Target, an AbiV family abortive infection protein from Lactobacillaceae: MADFDEVKKLFENTTKFRIRGSEEFNRAIDHVVGQLVDSFTLLENGSYGSAVFLSITAMEETAKTTYAISLPYDPETKKKKEHLVNHTEKHNLAISPVFQLGSRLPDTIGAEKVEEMIEWTHTKQLLEIRNKAVYWEPVEENPTFPNDVFDKRFAQELLMFAIESFDDNLVGFSNYSIELSDKTDDLFDKIRQSYILN

Starting nanobody, numbered sequentially like the target: QVQLVETGGGSVQAGDSLTLSCAASERDVSIASMGWYRQVPGKEREPVAALRWNGGGANYADSVEGRFTISRDNAKNTMYLRMSSLKPEDTAVYYCAALVRTPDGRHKMYWGQGTQVTVSS

The predicted pose of the binder on its target:
């Protein structure tokens, strides 16, 4: 199939996925933070399915960026490149770093919920959530649309999780990332304030 | 609180290599990343390289990419900067830094005392 050949060509050269230096890195994290901010905008407009989808996409882009700065210059990293194609492995990579670096997420949504969300990446459930966030489904006489499945509280939890995934994985690799984390910290606080009032 | 101790600075000739070390003492801290900064007298401190403390990965300033390698030894709680193909413009005081994530999710930077690197033409 031409599609399989195109995908294989895309990931056969490990050097194309390596981020080289602070300029490339800073552009990648601008992209991720842009998606987090856009997810918040969608959330504020009541577009919960779209906010959920974009939050998960931001986690995938976090994982891709984490992988790109982890690559040695080595042709043998071809096996690791498969993480950039497989959504489930990107979700797992996005949470692989330590969620023990701070407590604001478990203090906000509860440690049990955080553990549940981490488990979603191990059991492909985050992939299922991602698909439900964008596609309506015919279920007998009761079709299901994204805003039937996802509410404000769920979208808030997932966006806060995505922010922490970004923070734990990518903040600290440049001065700019530390400066940018002030913006995502403020975003977390805005979501938290609305969340705890519910 | 984190205490950082740099070693390995010195004087070398252009083209030489040098390795800096930074030993971190830890007491109930969540280190997110560690890195090296450098400062030339009369200029601001600038980032050189950083690594994610857990899970690997490194990023470099554009001026040192391909010449410098940052690494760590988890058993010794020590970070290294291997500097190769050194140039006179690499002359600076090099500082070890640790970025610690506080419980509220924000960050605090800790610094070492600095070690001089001088590269002669």

All structures and binding effects here, however plausible, are computed predictions and not measurements.

## Variant 1

If G56L+A58T+D104E+R106S is made, binding is likely to be far poorer than for the parent (the best design so far), so it is dropped. No reliable pose emerges. Removing CDR3 Arg106 forfeits salt bridges to target Asp185, Asp186 and Asp189, a plausible cause, though the other mutations may contribute.

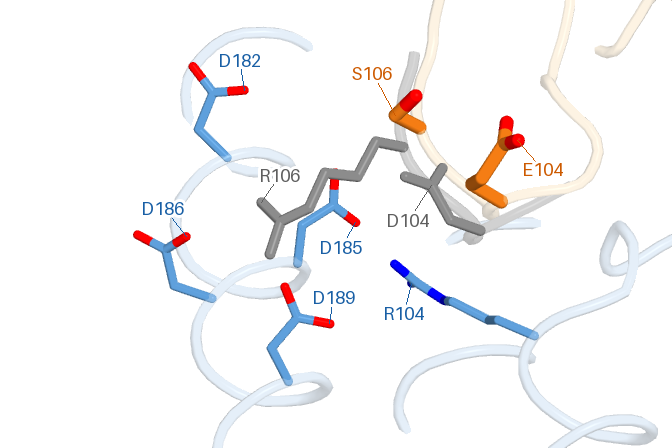
R106S and D104E near target Arg104, Asp185, Asp186 and Asp189, with old side chains gray, new ones orange and target residues blue. Each close-up shows one of several predicted models, with close polar atoms joined by dashes; only those that persist from model to model count as bonds in the text.

## Variant 2

Versus the parent, H107F is predicted to bind about equally well and is not kept. CDR3 His107 hydrogen-bonds to target Asp167 and touches Val171, whereas phenylalanine rests against both and Ser181. Extra packing may offset the lost bond.

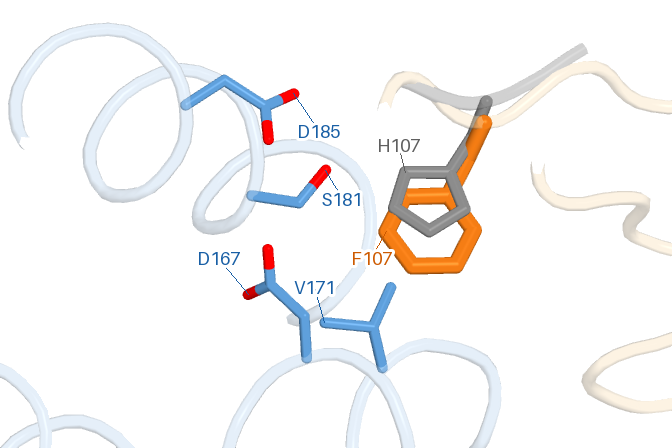
H107F beside target Asp167, Val171 and Ser181.

## Variant 3

N54R+G57L+A58L against the parent is a predicted tie, so the parent stays. In CDR2, Leu57 reaches target Phe4, Thr66, Ile69, Ser70 and Phe173, a patch that glycine hardly engages. However, position 58 loses its backbone hydrogen bond to target Ile69, and Arg54 only grazes the surface. Gains and losses may cancel.

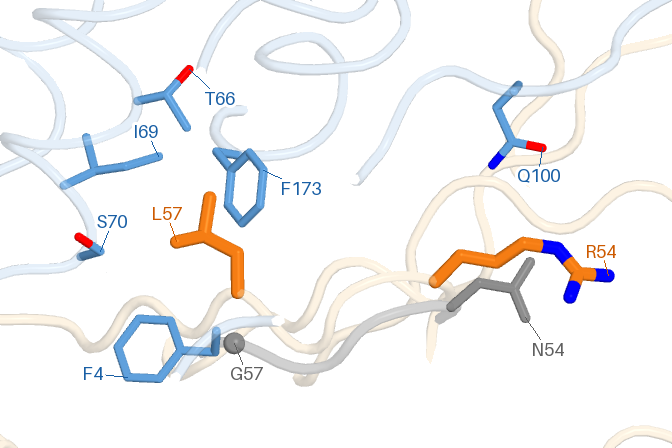
G57L and N54R near target Thr66, Ile69, Gln100 and Phe173, with the old binder overlaid on the new pose.

## Variant 4

The expected effect of S33R+L99D+D104R is a large reduction in binding, and it is discarded. The complex cannot be modelled convincingly. Arginine may crowd target Gly172, where CDR1 Ser33 sits. Replacing CDR3 Leu99 with aspartate also puts charge where target Val171 and Ile178 offer hydrophobic contact.

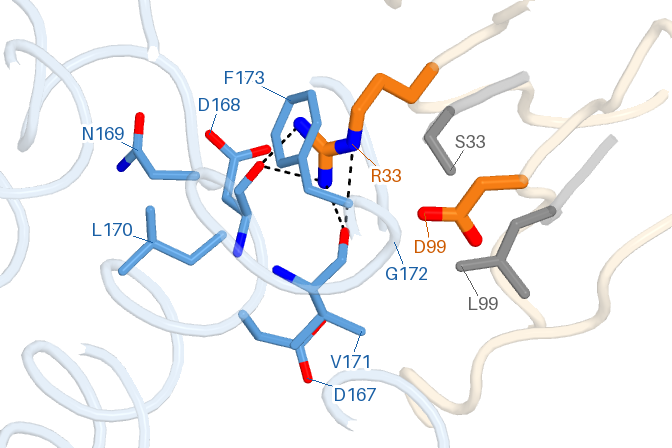
S33R and L99D near target Val171, Gly172 and Phe173.

## Variant 5

With S33V, binding is likely to be better, and this variant becomes the parent. Valine gives up serine's hydrogen bond to the backbone of target Gly172 but still lies against that residue. Binder Arg52 gains a hydrogen bond to target Asn169's backbone. A compact nonpolar group seems to suit the surface between target Val171 and Phe173.

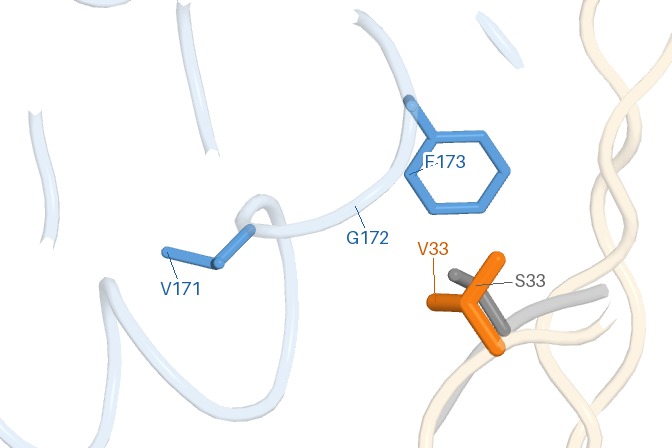
S33V beside target Val171, Gly172 and Phe173.

## Variant 6

Compared with the parent, V33Y+R52Q+R101Y+G105E is predicted to bind much worse and is set aside. It has no dependable pose. CDR3 Arg101 normally forms salt bridges with target Glu164, Asp167 and Asp168. Removing its charge while adding Glu105 near that acidic patch probably hurts, although the changes at 33 and 52 could too.

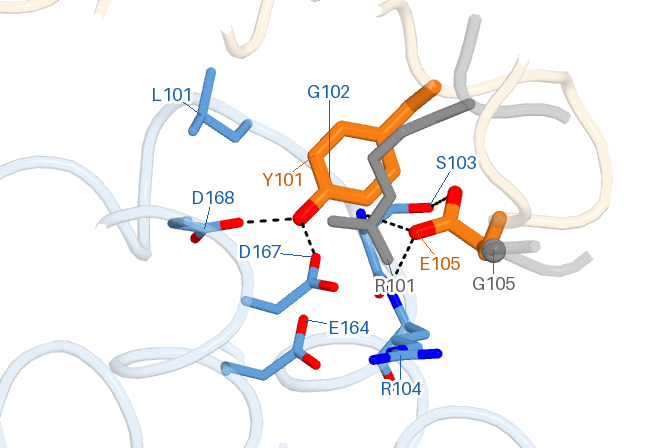
R101Y and G105E near target Arg104, Glu164, Asp167 and Asp168.

## Variant 7

G56D+T102S+H107F versus the parent gives the predicted advantage to the variant, which carries forward. Phe107 trades histidine's hydrogen bonds for packing against target Asp167 and Ser181, and still meets Val171. Asp56 and Ser102 only brush the target, while binder Asp104 gains a backbone hydrogen bond to target Arg104 and binder Arg106 a salt bridge to Asp185. H107F alone was neutral earlier, so no single mutation earns the credit.

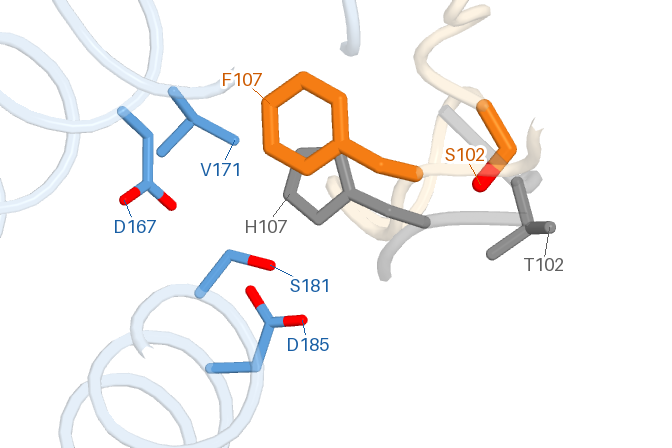
H107F and T102S, with target Asp167, Val171, Ser181 and Asp185.

## Variant 8

What S30R+V33A+G57S+F107H does to predicted binding is reduce it sharply, so the parent stands. His107 restores hydrogen bonds to target Asp167 and Ser181, Ser57 adds one to Ser70, and Arg30 meets target Leu101. Yet Ala33 lacks valine's contact with target Phe173, and binder Ala58 and Tyr60 lose backbone bonds to target Ile69 and Ser22. The new polar contacts apparently do not compensate.

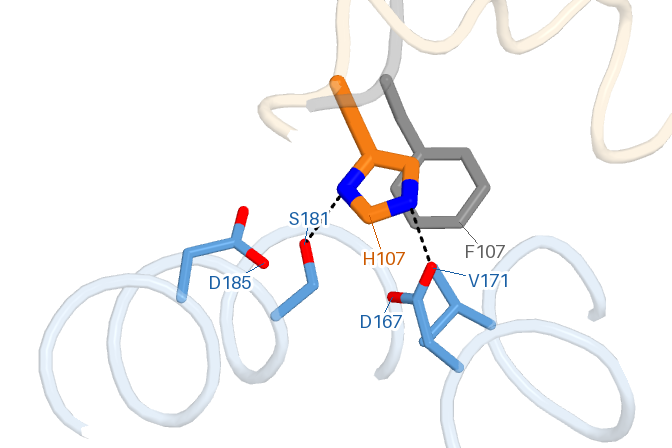
F107H beside target Asp167, Val171 and Ser181.

## Variant 9

If V33S+G57A+F107H is introduced, binding is likely to be much poorer, and it is not adopted. Ala57 gains contact with target Ile69 and Phe173, but Ser33 loses Phe173, and His107 again swaps packing for hydrogen bonds. This variant and the previous one both shrink Val33 and remove Phe107, suggesting that one or both matter in this parent.

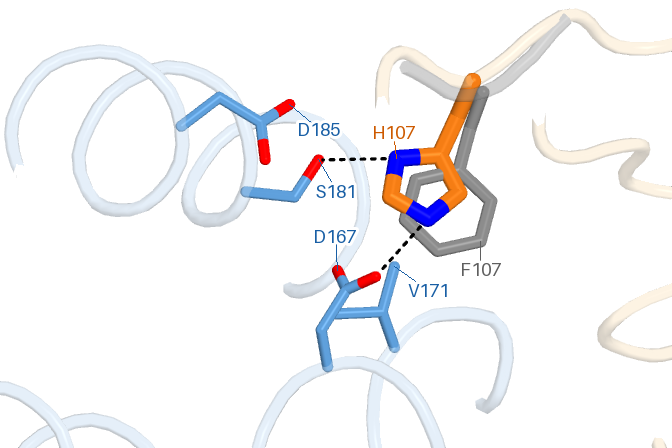
F107H with target Asp167, Val171, Ser181 and Asp185.

## Variant 10

Relative to the parent, R52E+A58F+L99W+F107T is expected to bind far worse and is dropped. No credible complex is found. CDR2 Arg52 hydrogen-bonds to target Asn169's backbone, so glutamate there may be repelled by neighbouring Asp168. The mutations also enlarge Ala58 and Leu99 and remove Phe107's ring, leaving the cause unresolved.

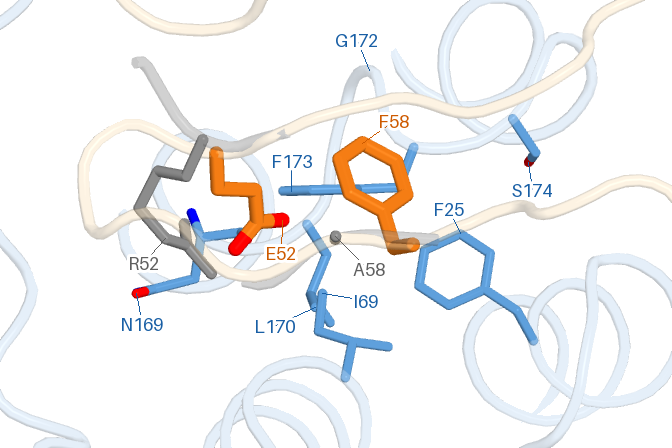
R52E and A58F overlaid on the earlier pose, near target Ile69, Asn169 and Phe173.

## Variant 11

For S30G+I31Q+A50S, the predicted advantage goes to the parent, which is retained. CDR1 positions 30 and 31 skim target Leu101 before and after, and CDR2 Ser50 meets target Phe173 as alanine does. The contacts do not explain the decline.

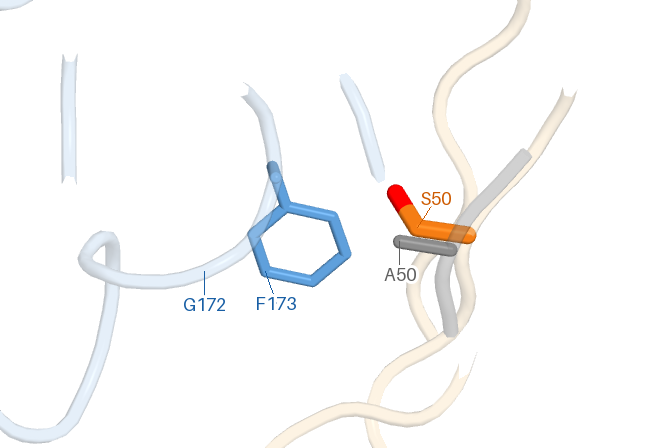
A50S beside target Gly172 and Phe173.

## Variant 12

The modelled effect of R52Y+P103H+R106H is to weaken binding greatly, and it goes no further. Its pose is uncertain. The arginines that engage target Asn169 and the Asp185, Asp186 and Asp189 cluster are both gone. Replacing CDR3 Pro103 may also loosen the backbone that pairs with target Ser103 and Arg104.

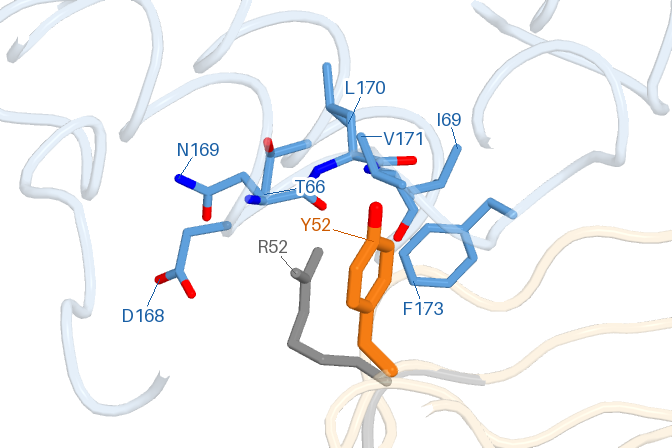
R52Y overlaid on the earlier pose, near target Asp168, Asn169 and Phe173.

## Variant 13

With V33L, binding is likely to be poorer, so valine stays. Leucine touches the same target residues, Gly172 and Phe173, but framework Tyr37 and Pro47 lose target Asn175, and binder Ala58 loses its backbone bond to Ile69. The longer side chain may nudge the nanobody out of position.

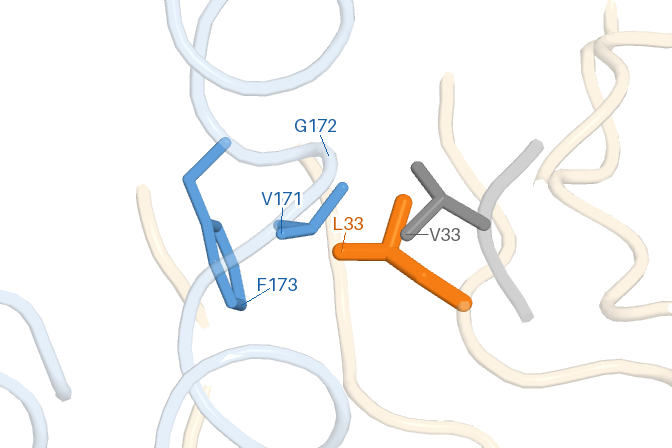
V33L beside target Val171, Gly172 and Phe173.

## Variant 14

Versus the parent, L51W is predicted to bind far worse and is discarded. CDR2 Leu51 only grazes target Phe173, and tryptophan makes no consistent target contact. Binder Val33, Pro47 and Ala58 lose their contacts with target Phe173, Asn175 and Ile69, respectively. The large ring may distort the nanobody's binding face.

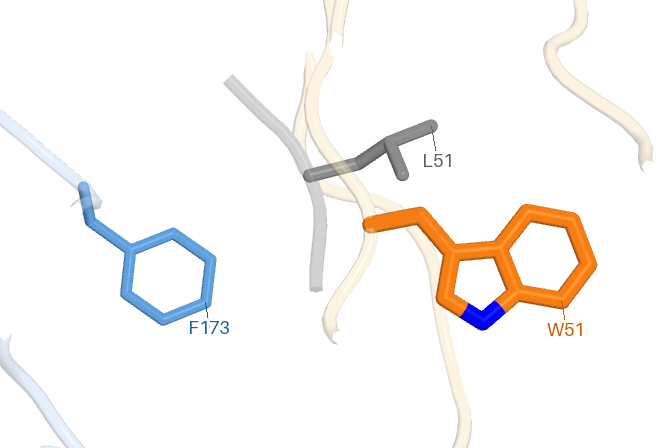
L51W with target Phe173.

## Variant 15

A32S+G57V+A58T+M109Q against the parent comes out with the variant ahead in predicted binding, making it the new parent. Val57 settles against target Thr66, Ile69 and Phe173, and CDR3 Gln109 meets Ile178 more fully than methionine does, while Ser32 stays peripheral. Position 58 loses its backbone bond to target Ile69, but binder Asn59 forms one to that backbone, and Arg52 adds contacts with target Pro97 and Asn169. Filling the patch at 57 may help, though other substitutions there, also made in combination, brought no gain.

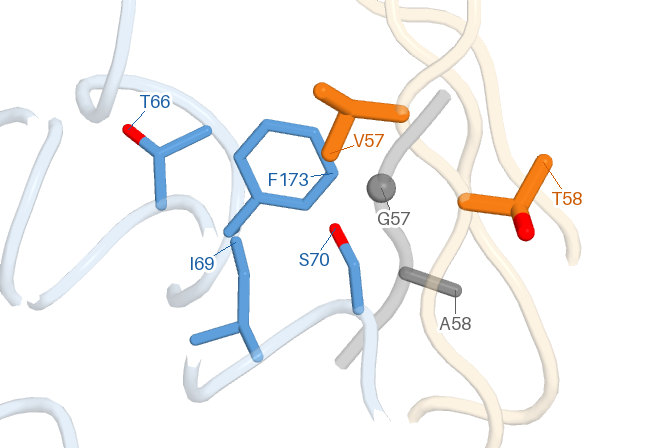
G57V and A58T beside target Thr66, Ile69, Ser70 and Phe173.

## Variant 16

What I31L+L51G+R52E+N54D is expected to do to binding is reduce it severely, so the parent is kept. No trustworthy pose results. Replacing Arg52 removes the side chain that engages target Pro97 and Asn169. Glu52 and Asp54 also add negative charge near an acidic surface, and Gly51 may destabilize CDR2.

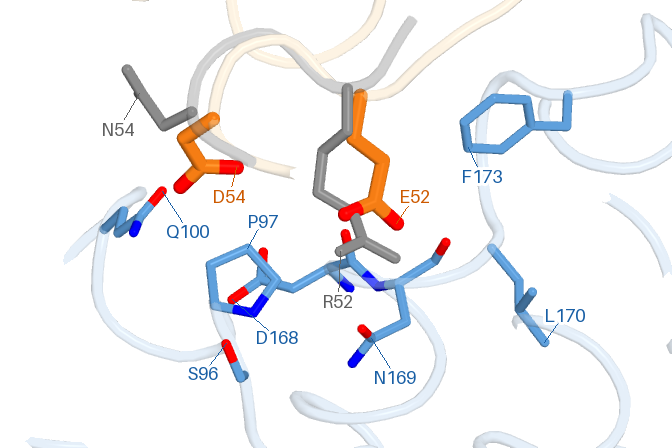
R52E and N54D overlaid on the earlier pose, near target Pro97, Gln100, Asp168 and Asn169.

## Final design

The best design is variant 15, which carries A32S+S33V+G56D+G57V+A58T+T102S+H107F+M109Q. It has a confidently modelled interface and is predicted to bind far better than the starting nanobody.

Final sequence: QVQLVETGGGSVQAGDSLTLSCAASERDVSISVMGWYRQVPGKEREPVAALRWNGDVTNYADSVEGRFTISRDNAKNTMYLRMSSLKPEDTAVYYCAALVRSPDGRFKQYWGQGTQVTVSS

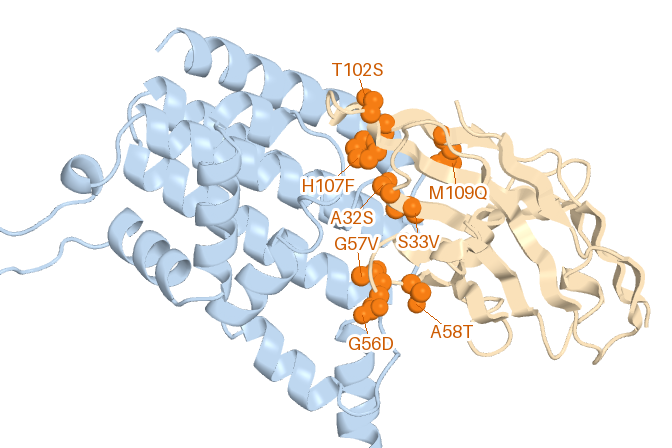
The final complex, with the target pale blue, the binder pale orange and side chains that differ from the start as orange spheres.

## What the target wants

The predictions favor arginines at binder positions 101 and 106, facing the target's acidic clusters at Glu164/Asp167/Asp168 and Asp185/Asp189, and at 52, hydrogen-bonding to target Asn169. Every variant replacing one lacks a reliable pose, although each carries other mutations too. Binder Pro103 pairs with the backbone of target Ser103 and Arg104, and framework Asp62 and Glu65 complement target Arg18.

Between the charges, the predictions favor closely fitted nonpolar side chains. The clearest case is binder Val33 against target Gly172 and Phe173, where valine outperforms both serine and leucine. Binder Val57 on target Thr66, Ile69 and Phe173, Leu99 on Val171 and Ile178, and Phe107 on Asp167, Val171 and Ser181 extend this packing, though their individual benefits are unproven.

The predictions argue against extra bulk at 33 and tryptophan at 51. Less certainly, they disfavor acidic residues at 52 or 99 and trading the packing at 33 and 107 for small or polar side chains.